The target is the ATP synthase epsilon chain from Hyphomicrobiales.

Target sequence: MAEGIKLEIVSPEKLVLSEDVRSVTVPGAEGYFTVLGDHAPMMSTLRPGFVTIVGLDGRSDHFYVRSGFADVSNAGITILAEAASSLADFDRAGIVAELEKARADLAGIEDHEQRNFVQDVINGLSNLMVEAENLNQSHVH

Starting minibinder: DSEFERRLRKFLERYTPEAIESLFDKNGISEKERKEIKELIKKVLRRALEKVKKEPRPSPEMIRLLENFIKELD

All structures and binding outcomes here are computed, not measured.

## Candidate 1: E33R/R47P

Both replacements fall in binder helix 3, where Glu33 hydrogen-bonds to the backbone of target Leu15, and Arg47 lies against target Met43 and forms a salt bridge with Asp71. Introducing E33R/R47P decreases predicted affinity. No reliable bound structure emerges. Proline cannot keep the salt bridge and tends to break helices, though the charge reversal at 33 may also contribute.

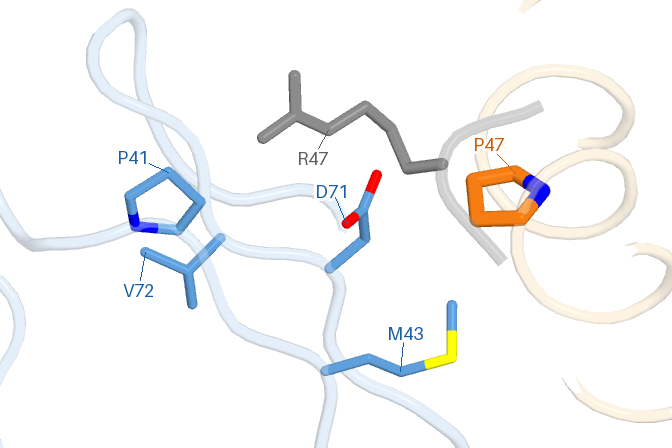
R47P near target Met43 and Asp71, with the old side chain in gray, the new one in orange and target residues in blue. Each close-up shows one of several predicted models, with close polar atoms joined by dashes; the text counts only contacts that most of the models share.

## Candidate 2: F4L/I37L

Binder Phe4, in helix 1, rests on target Met43, Thr45 and Phe69, while Ile37, in helix 3, covers target Val10, Lys14 and Leu15. For F4L/I37L, the computed verdict is unfavorable. The binding pose becomes uncertain. Both sites stay hydrophobic, so shape may matter, but neither replacement can be singled out.

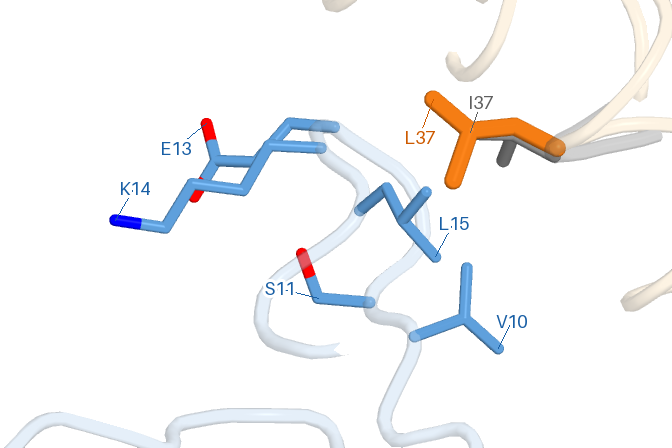
I37L near target Val10, Lys14 and Leu15, overlaid on the baseline pose.

## Candidate 3: F11R/I37E

Binder Phe11, in helix 1, sits against target Pro12, Phe69 and Leu80, and Ile37 meets the target's Val10 strand. With F11R/I37E, modelled binding drops sharply. The complex cannot be modelled confidently, probably because charges now occupy two largely nonpolar contact sites.

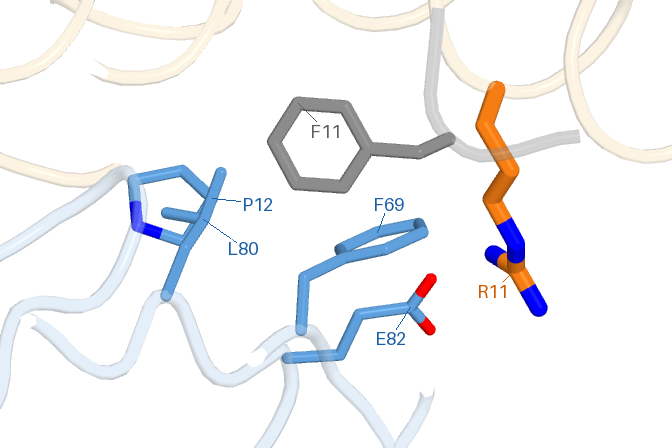
F11R near target Pro12, Phe69 and Leu80, overlaid on the baseline pose.

## Candidate 4: K10E/Y15F

Binder Lys10, in helix 1, has no steady partner, and Tyr15, in the following loop, touches target Pro12 and Glu82. Put simply, K10E/Y15F is predicted to stick about as tightly as before, and the baseline stays. Glu10 grazes target Phe117, and Phe15 keeps only Pro12. Binder Phe11 trades target Pro12 and Phe69 for Gly68, and binder Arg7 also leaves Phe69, while binder Leu23 and Ile37 gain target Pro12 and Val16, respectively. These shifts may cancel out.

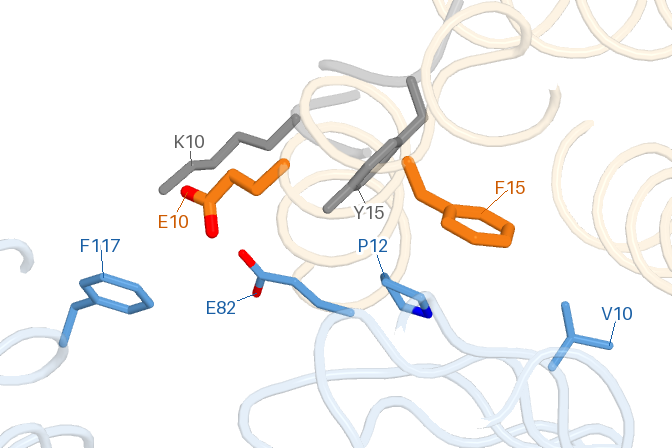
K10E/Y15F with target Pro12, Glu82 and Phe117.

## Candidate 5: F4Q/K43Y

Binder Phe4 covers the patch around target Met43 and Phe69, and Lys43, in helix 3, hydrogen-bonds to target Thr78. In predicted binding, F4Q/K43Y is a step backward from the baseline. Its placement on the target is unclear. Polar glutamine may suit that greasy patch poorly, or the rigid tyrosine may not replace lysine's hydrogen bond.

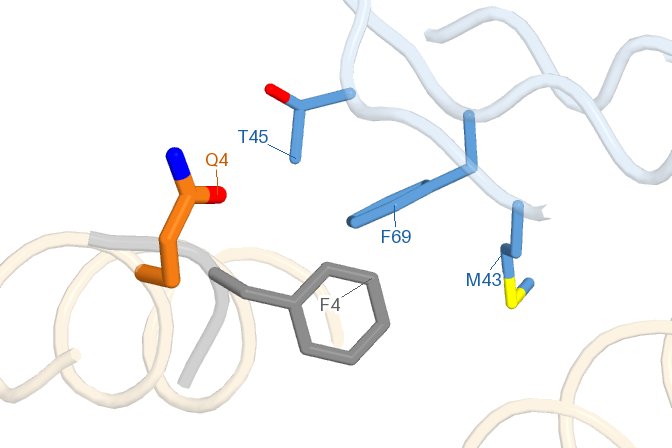
F4Q near target Met43, Thr45 and Phe69, overlaid on the baseline pose.

## Candidate 6: F11K

This candidate changes only binder Phe11, the ring against target Pro12, Phe69 and Leu80. The modelled interaction with the target suffers, and no dependable pose is found. A flexible, charged lysine likely cannot reproduce the ring's broad nonpolar contact.

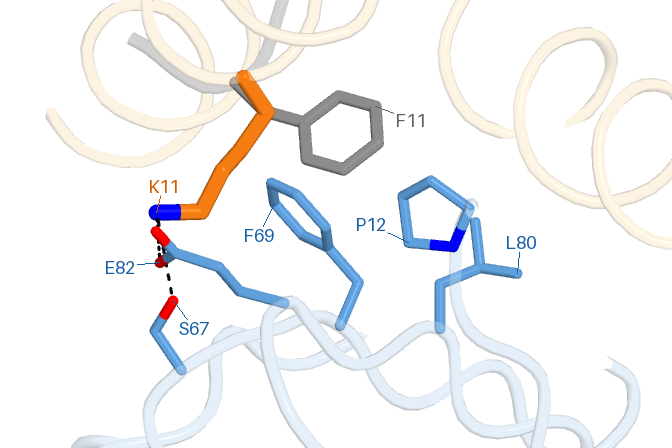
F11K with target Pro12, Phe69 and Leu80.

## Candidate 7: F4L/R7K

Binder Phe4 and Arg7, a turn apart, both touch target Thr45 and Phe69, and Arg7 also hydrogen-bonds to the backbone of target Leu46. Introducing F4L/R7K lowers expected affinity. The docking is uncertain. Lysine keeps the charge but lacks arginine's flat hydrogen-bonding group, a possible cause that cannot be separated from F4L.

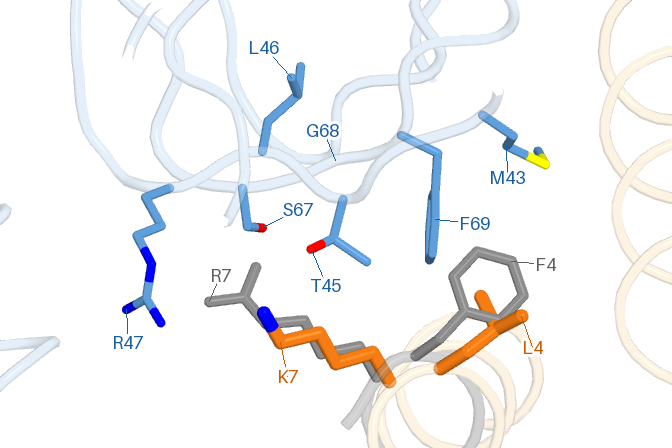
F4L/R7K near target Thr45, Leu46 and Phe69, overlaid on the baseline pose.

## Candidate 8: F11L/V44H

Binder Phe11 and Val44, the latter in helix 3, share target Leu80, and Val44 also touches target Met43 and Thr78. The predicted verdict on F11L/V44H is unfavorable. No convincing complex results. Leucine may underfill the ring's site, and histidine may be too bulky and polar for valine's.

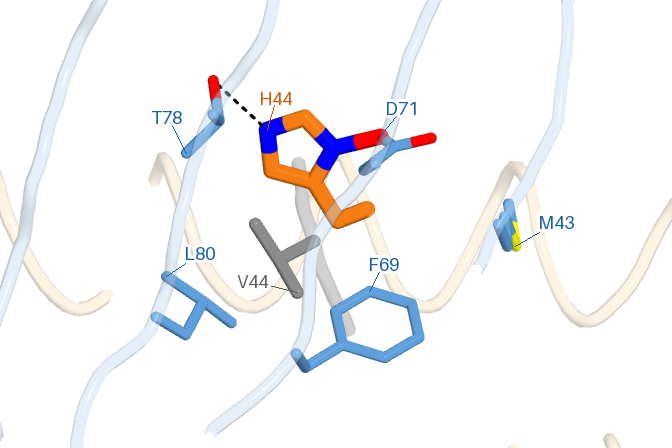
V44H with target Met43, Thr78 and Leu80.

## Candidate 9: R14A

Binder Arg14, in helix 1, forms a salt bridge with target Glu82 but also lies near the like-charged target Arg66. With R14A, binding drops in the model, and the pose is no longer well defined. Alanine removes both interactions, which suggests that the bridge outweighs the repulsion.

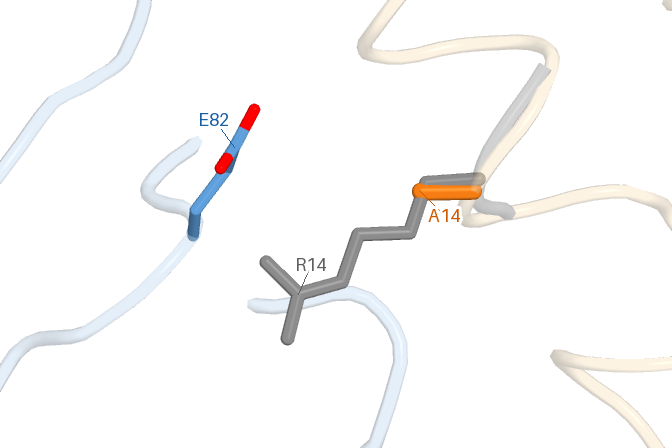
R14A near target Glu82, overlaid on the baseline pose.

## Candidate 10: K51F

Binder Lys51, in helix 3, makes no lasting contact with the target. K51F is predicted to make the binder stick more tightly, and it becomes the baseline. Phe51 brushes target Met43, while binder Val44 loses that contact. A ring plausibly suits the methionine better than a charge does, though so light a touch explains little.

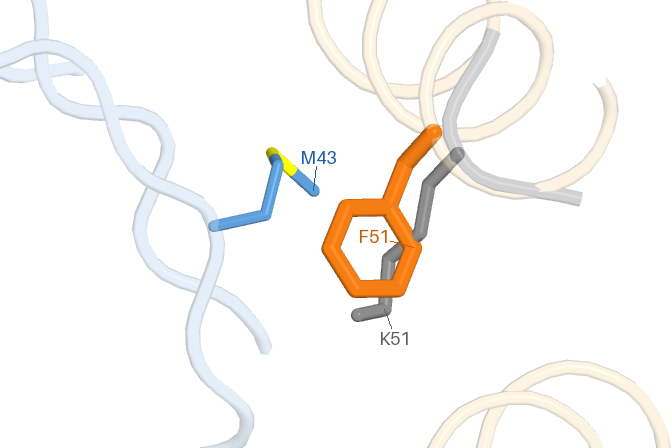
K51F beside target Met43.

## Candidate 11: F11P/L40V

Binder Phe11 meets target Pro12, Phe69 and Leu80, and Leu40, in helix 3, lies across target Glu8 and Val10. In computed binding, F11P/L40V is a long step backward. No trustworthy pose remains. Proline removes the ring and probably distorts helix 1, and the shorter valine may not reach the target strand.

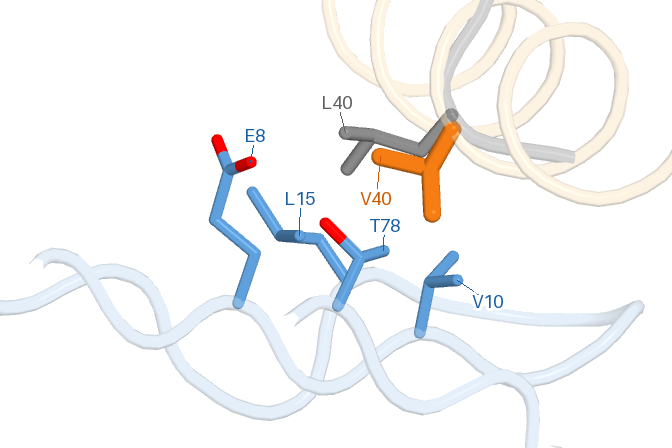
L40V near target Glu8 and Val10, overlaid on the baseline pose.

## Candidate 12: F4L/R47H

Binder Phe4 contacts target Met43, Thr45 and Phe69, and binder Arg47 leans on target Asp71 and forms a salt bridge with it. The predicted interaction benefits greatly from F4L/R47H, making this the new baseline. Leu4 keeps Met43 and Phe69, and His47 sits against Asp71 with a hydrogen bond. Binder Lys43 gains a salt bridge to target Glu8, binder Val44 reaches Asp71, and Phe51 settles on target Met42. The smaller side chains may let the helices seat better. F4L fared poorly in earlier pairings, so its effect may depend on context, and neither replacement earns sole credit.

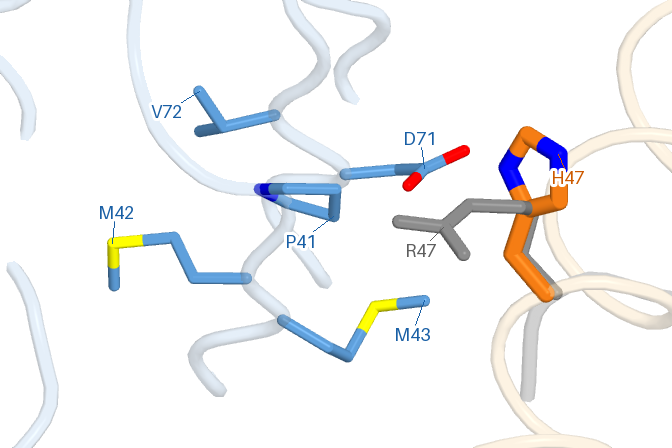
R47H with target Met42, Met43 and Asp71.

## Candidate 13: F11L/N27Q

Binder Phe11 still occupies its nonpolar site, and Asn27, in helix 2, only grazes target Glu13. Introducing F11L/N27Q greatly decreases predicted affinity. The model finds no secure placement. Given F11K, losing the ring is the likelier cause, although Gln27 is not tested alone.

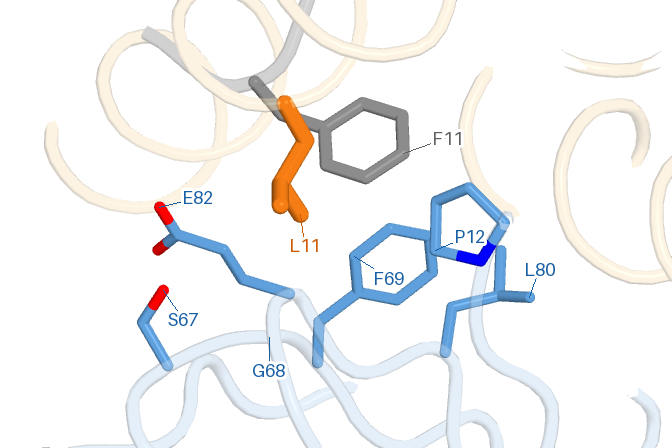
F11L with target Pro12, Phe69 and Leu80.

## Candidate 14: Y15F/E39R

Binder Tyr15 touches target Pro12 and hydrogen-bonds to Glu82, while Glu39, in helix 3, has no regular partner. The computed verdict on Y15F/E39R is favorable, and both replacements join the baseline. Phe15 stays against Pro12 and Glu82 without the hydrogen bond. Arg39 forms a salt bridge with target Glu8, although binder Glu36 now lies near that acid too. The bridge is a plausible source of the gain, but E39R is not isolated.

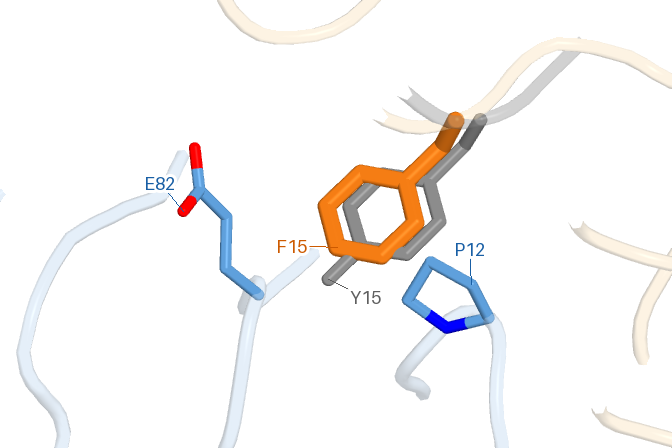
Y15F with target Pro12 and Glu82.

## Candidate 15: L8I/I29R

Binder Leu8, in helix 1, touches target Phe69, and Ile29, in a loop, skims target Glu13. With L8I/I29R, modelled binding holds about steady, and neither replacement is kept. Ile8 retains Phe69, Arg29 hydrogen-bonds to the Glu13 backbone, and binder Ile37 picks up target Pro12. A hydrogen bond from a loop may add little because water competes for it.

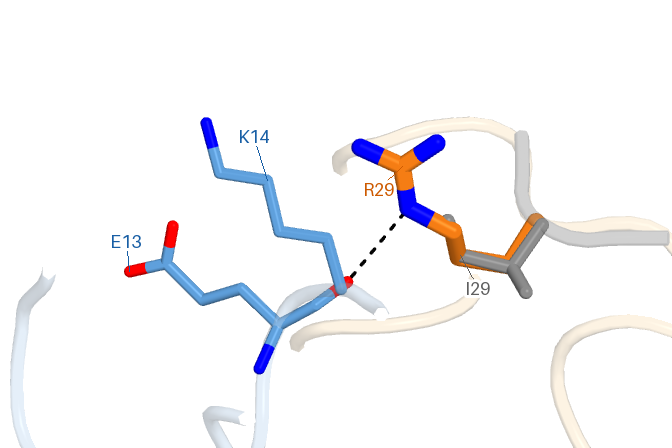
I29R with target Glu13 and Lys14.

## Candidate 16: L23Y

Binder Leu23, in helix 2, rests against target Glu13. L23Y is predicted to make the binder stick far less tightly, so the baseline stands. Tyr23 contacts target Pro12 instead of Glu13. The larger ring may crowd this target loop, though the contacts alone do not account for so large a loss.

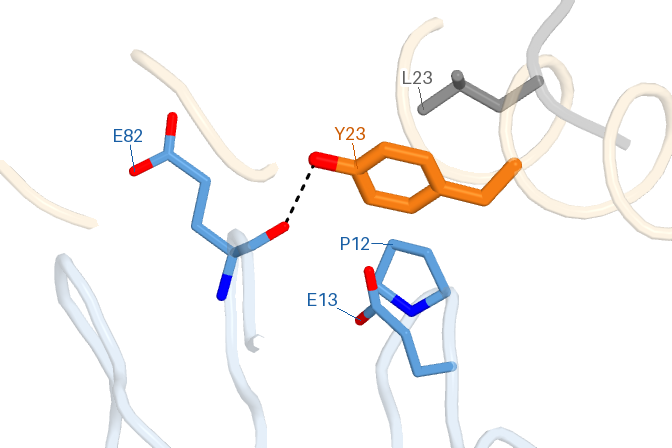
L23Y with target Pro12, Glu13 and Glu82.

## The resulting design

The best design carries F4L/Y15F/E39R/R47H/K51F. It is predicted to bind far better than the starting minibinder, with a confidently modelled interface.

Final sequence: DSELERRLRKFLERFTPEAIESLFDKNGISEKERKEIKRLIKKVLRHALEFVKKEPRPSPEMIRLLENFIKELD

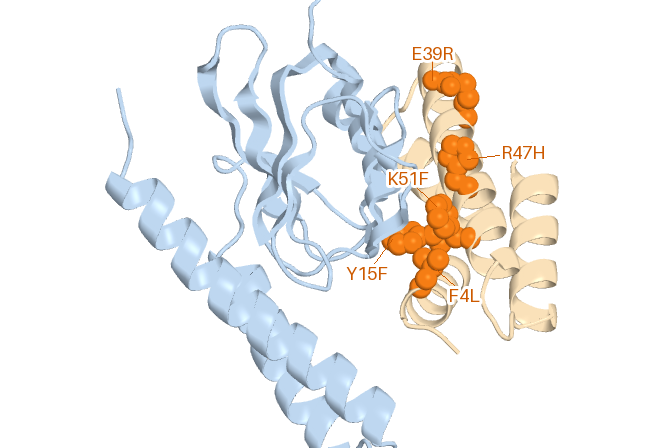
The final complex, with the target in pale blue, the binder in pale orange and the side chains that differ from the start as orange spheres.

## What this target wants

The predictions favor two binder helices laying nonpolar side chains across the target's strands and its Pro12 loop. In helix 1, Phe11 covers target Pro12, Phe69 and Leu80, and every candidate replacing it fares worse. Leu4 and Leu8 add aliphatic contact with Phe69. In helix 3, Ile37, Leu40 and Val44 follow the surface from target Val10 to Leu80, and Phe51 extends the coverage to target Pro41, Met42 and Met43.

Around this core, the models favor partners for the target's acids: binder Arg14 for Glu82, Arg39 and Lys43 for Glu8, and the hydrogen-bonding His47 for Asp71. Binder Arg7 supplies a hydrogen bond to the backbone of target Leu46, and the ring at binder position 15 can do without a hydroxyl.

The predictions argue against removing the Phe11 ring, cutting Arg14 back to alanine, or placing tyrosine at binder position 23. On evidence from paired replacements only, they also disfavor proline in the contact helices and charged or polar side chains at binder positions 4, 37 and 44.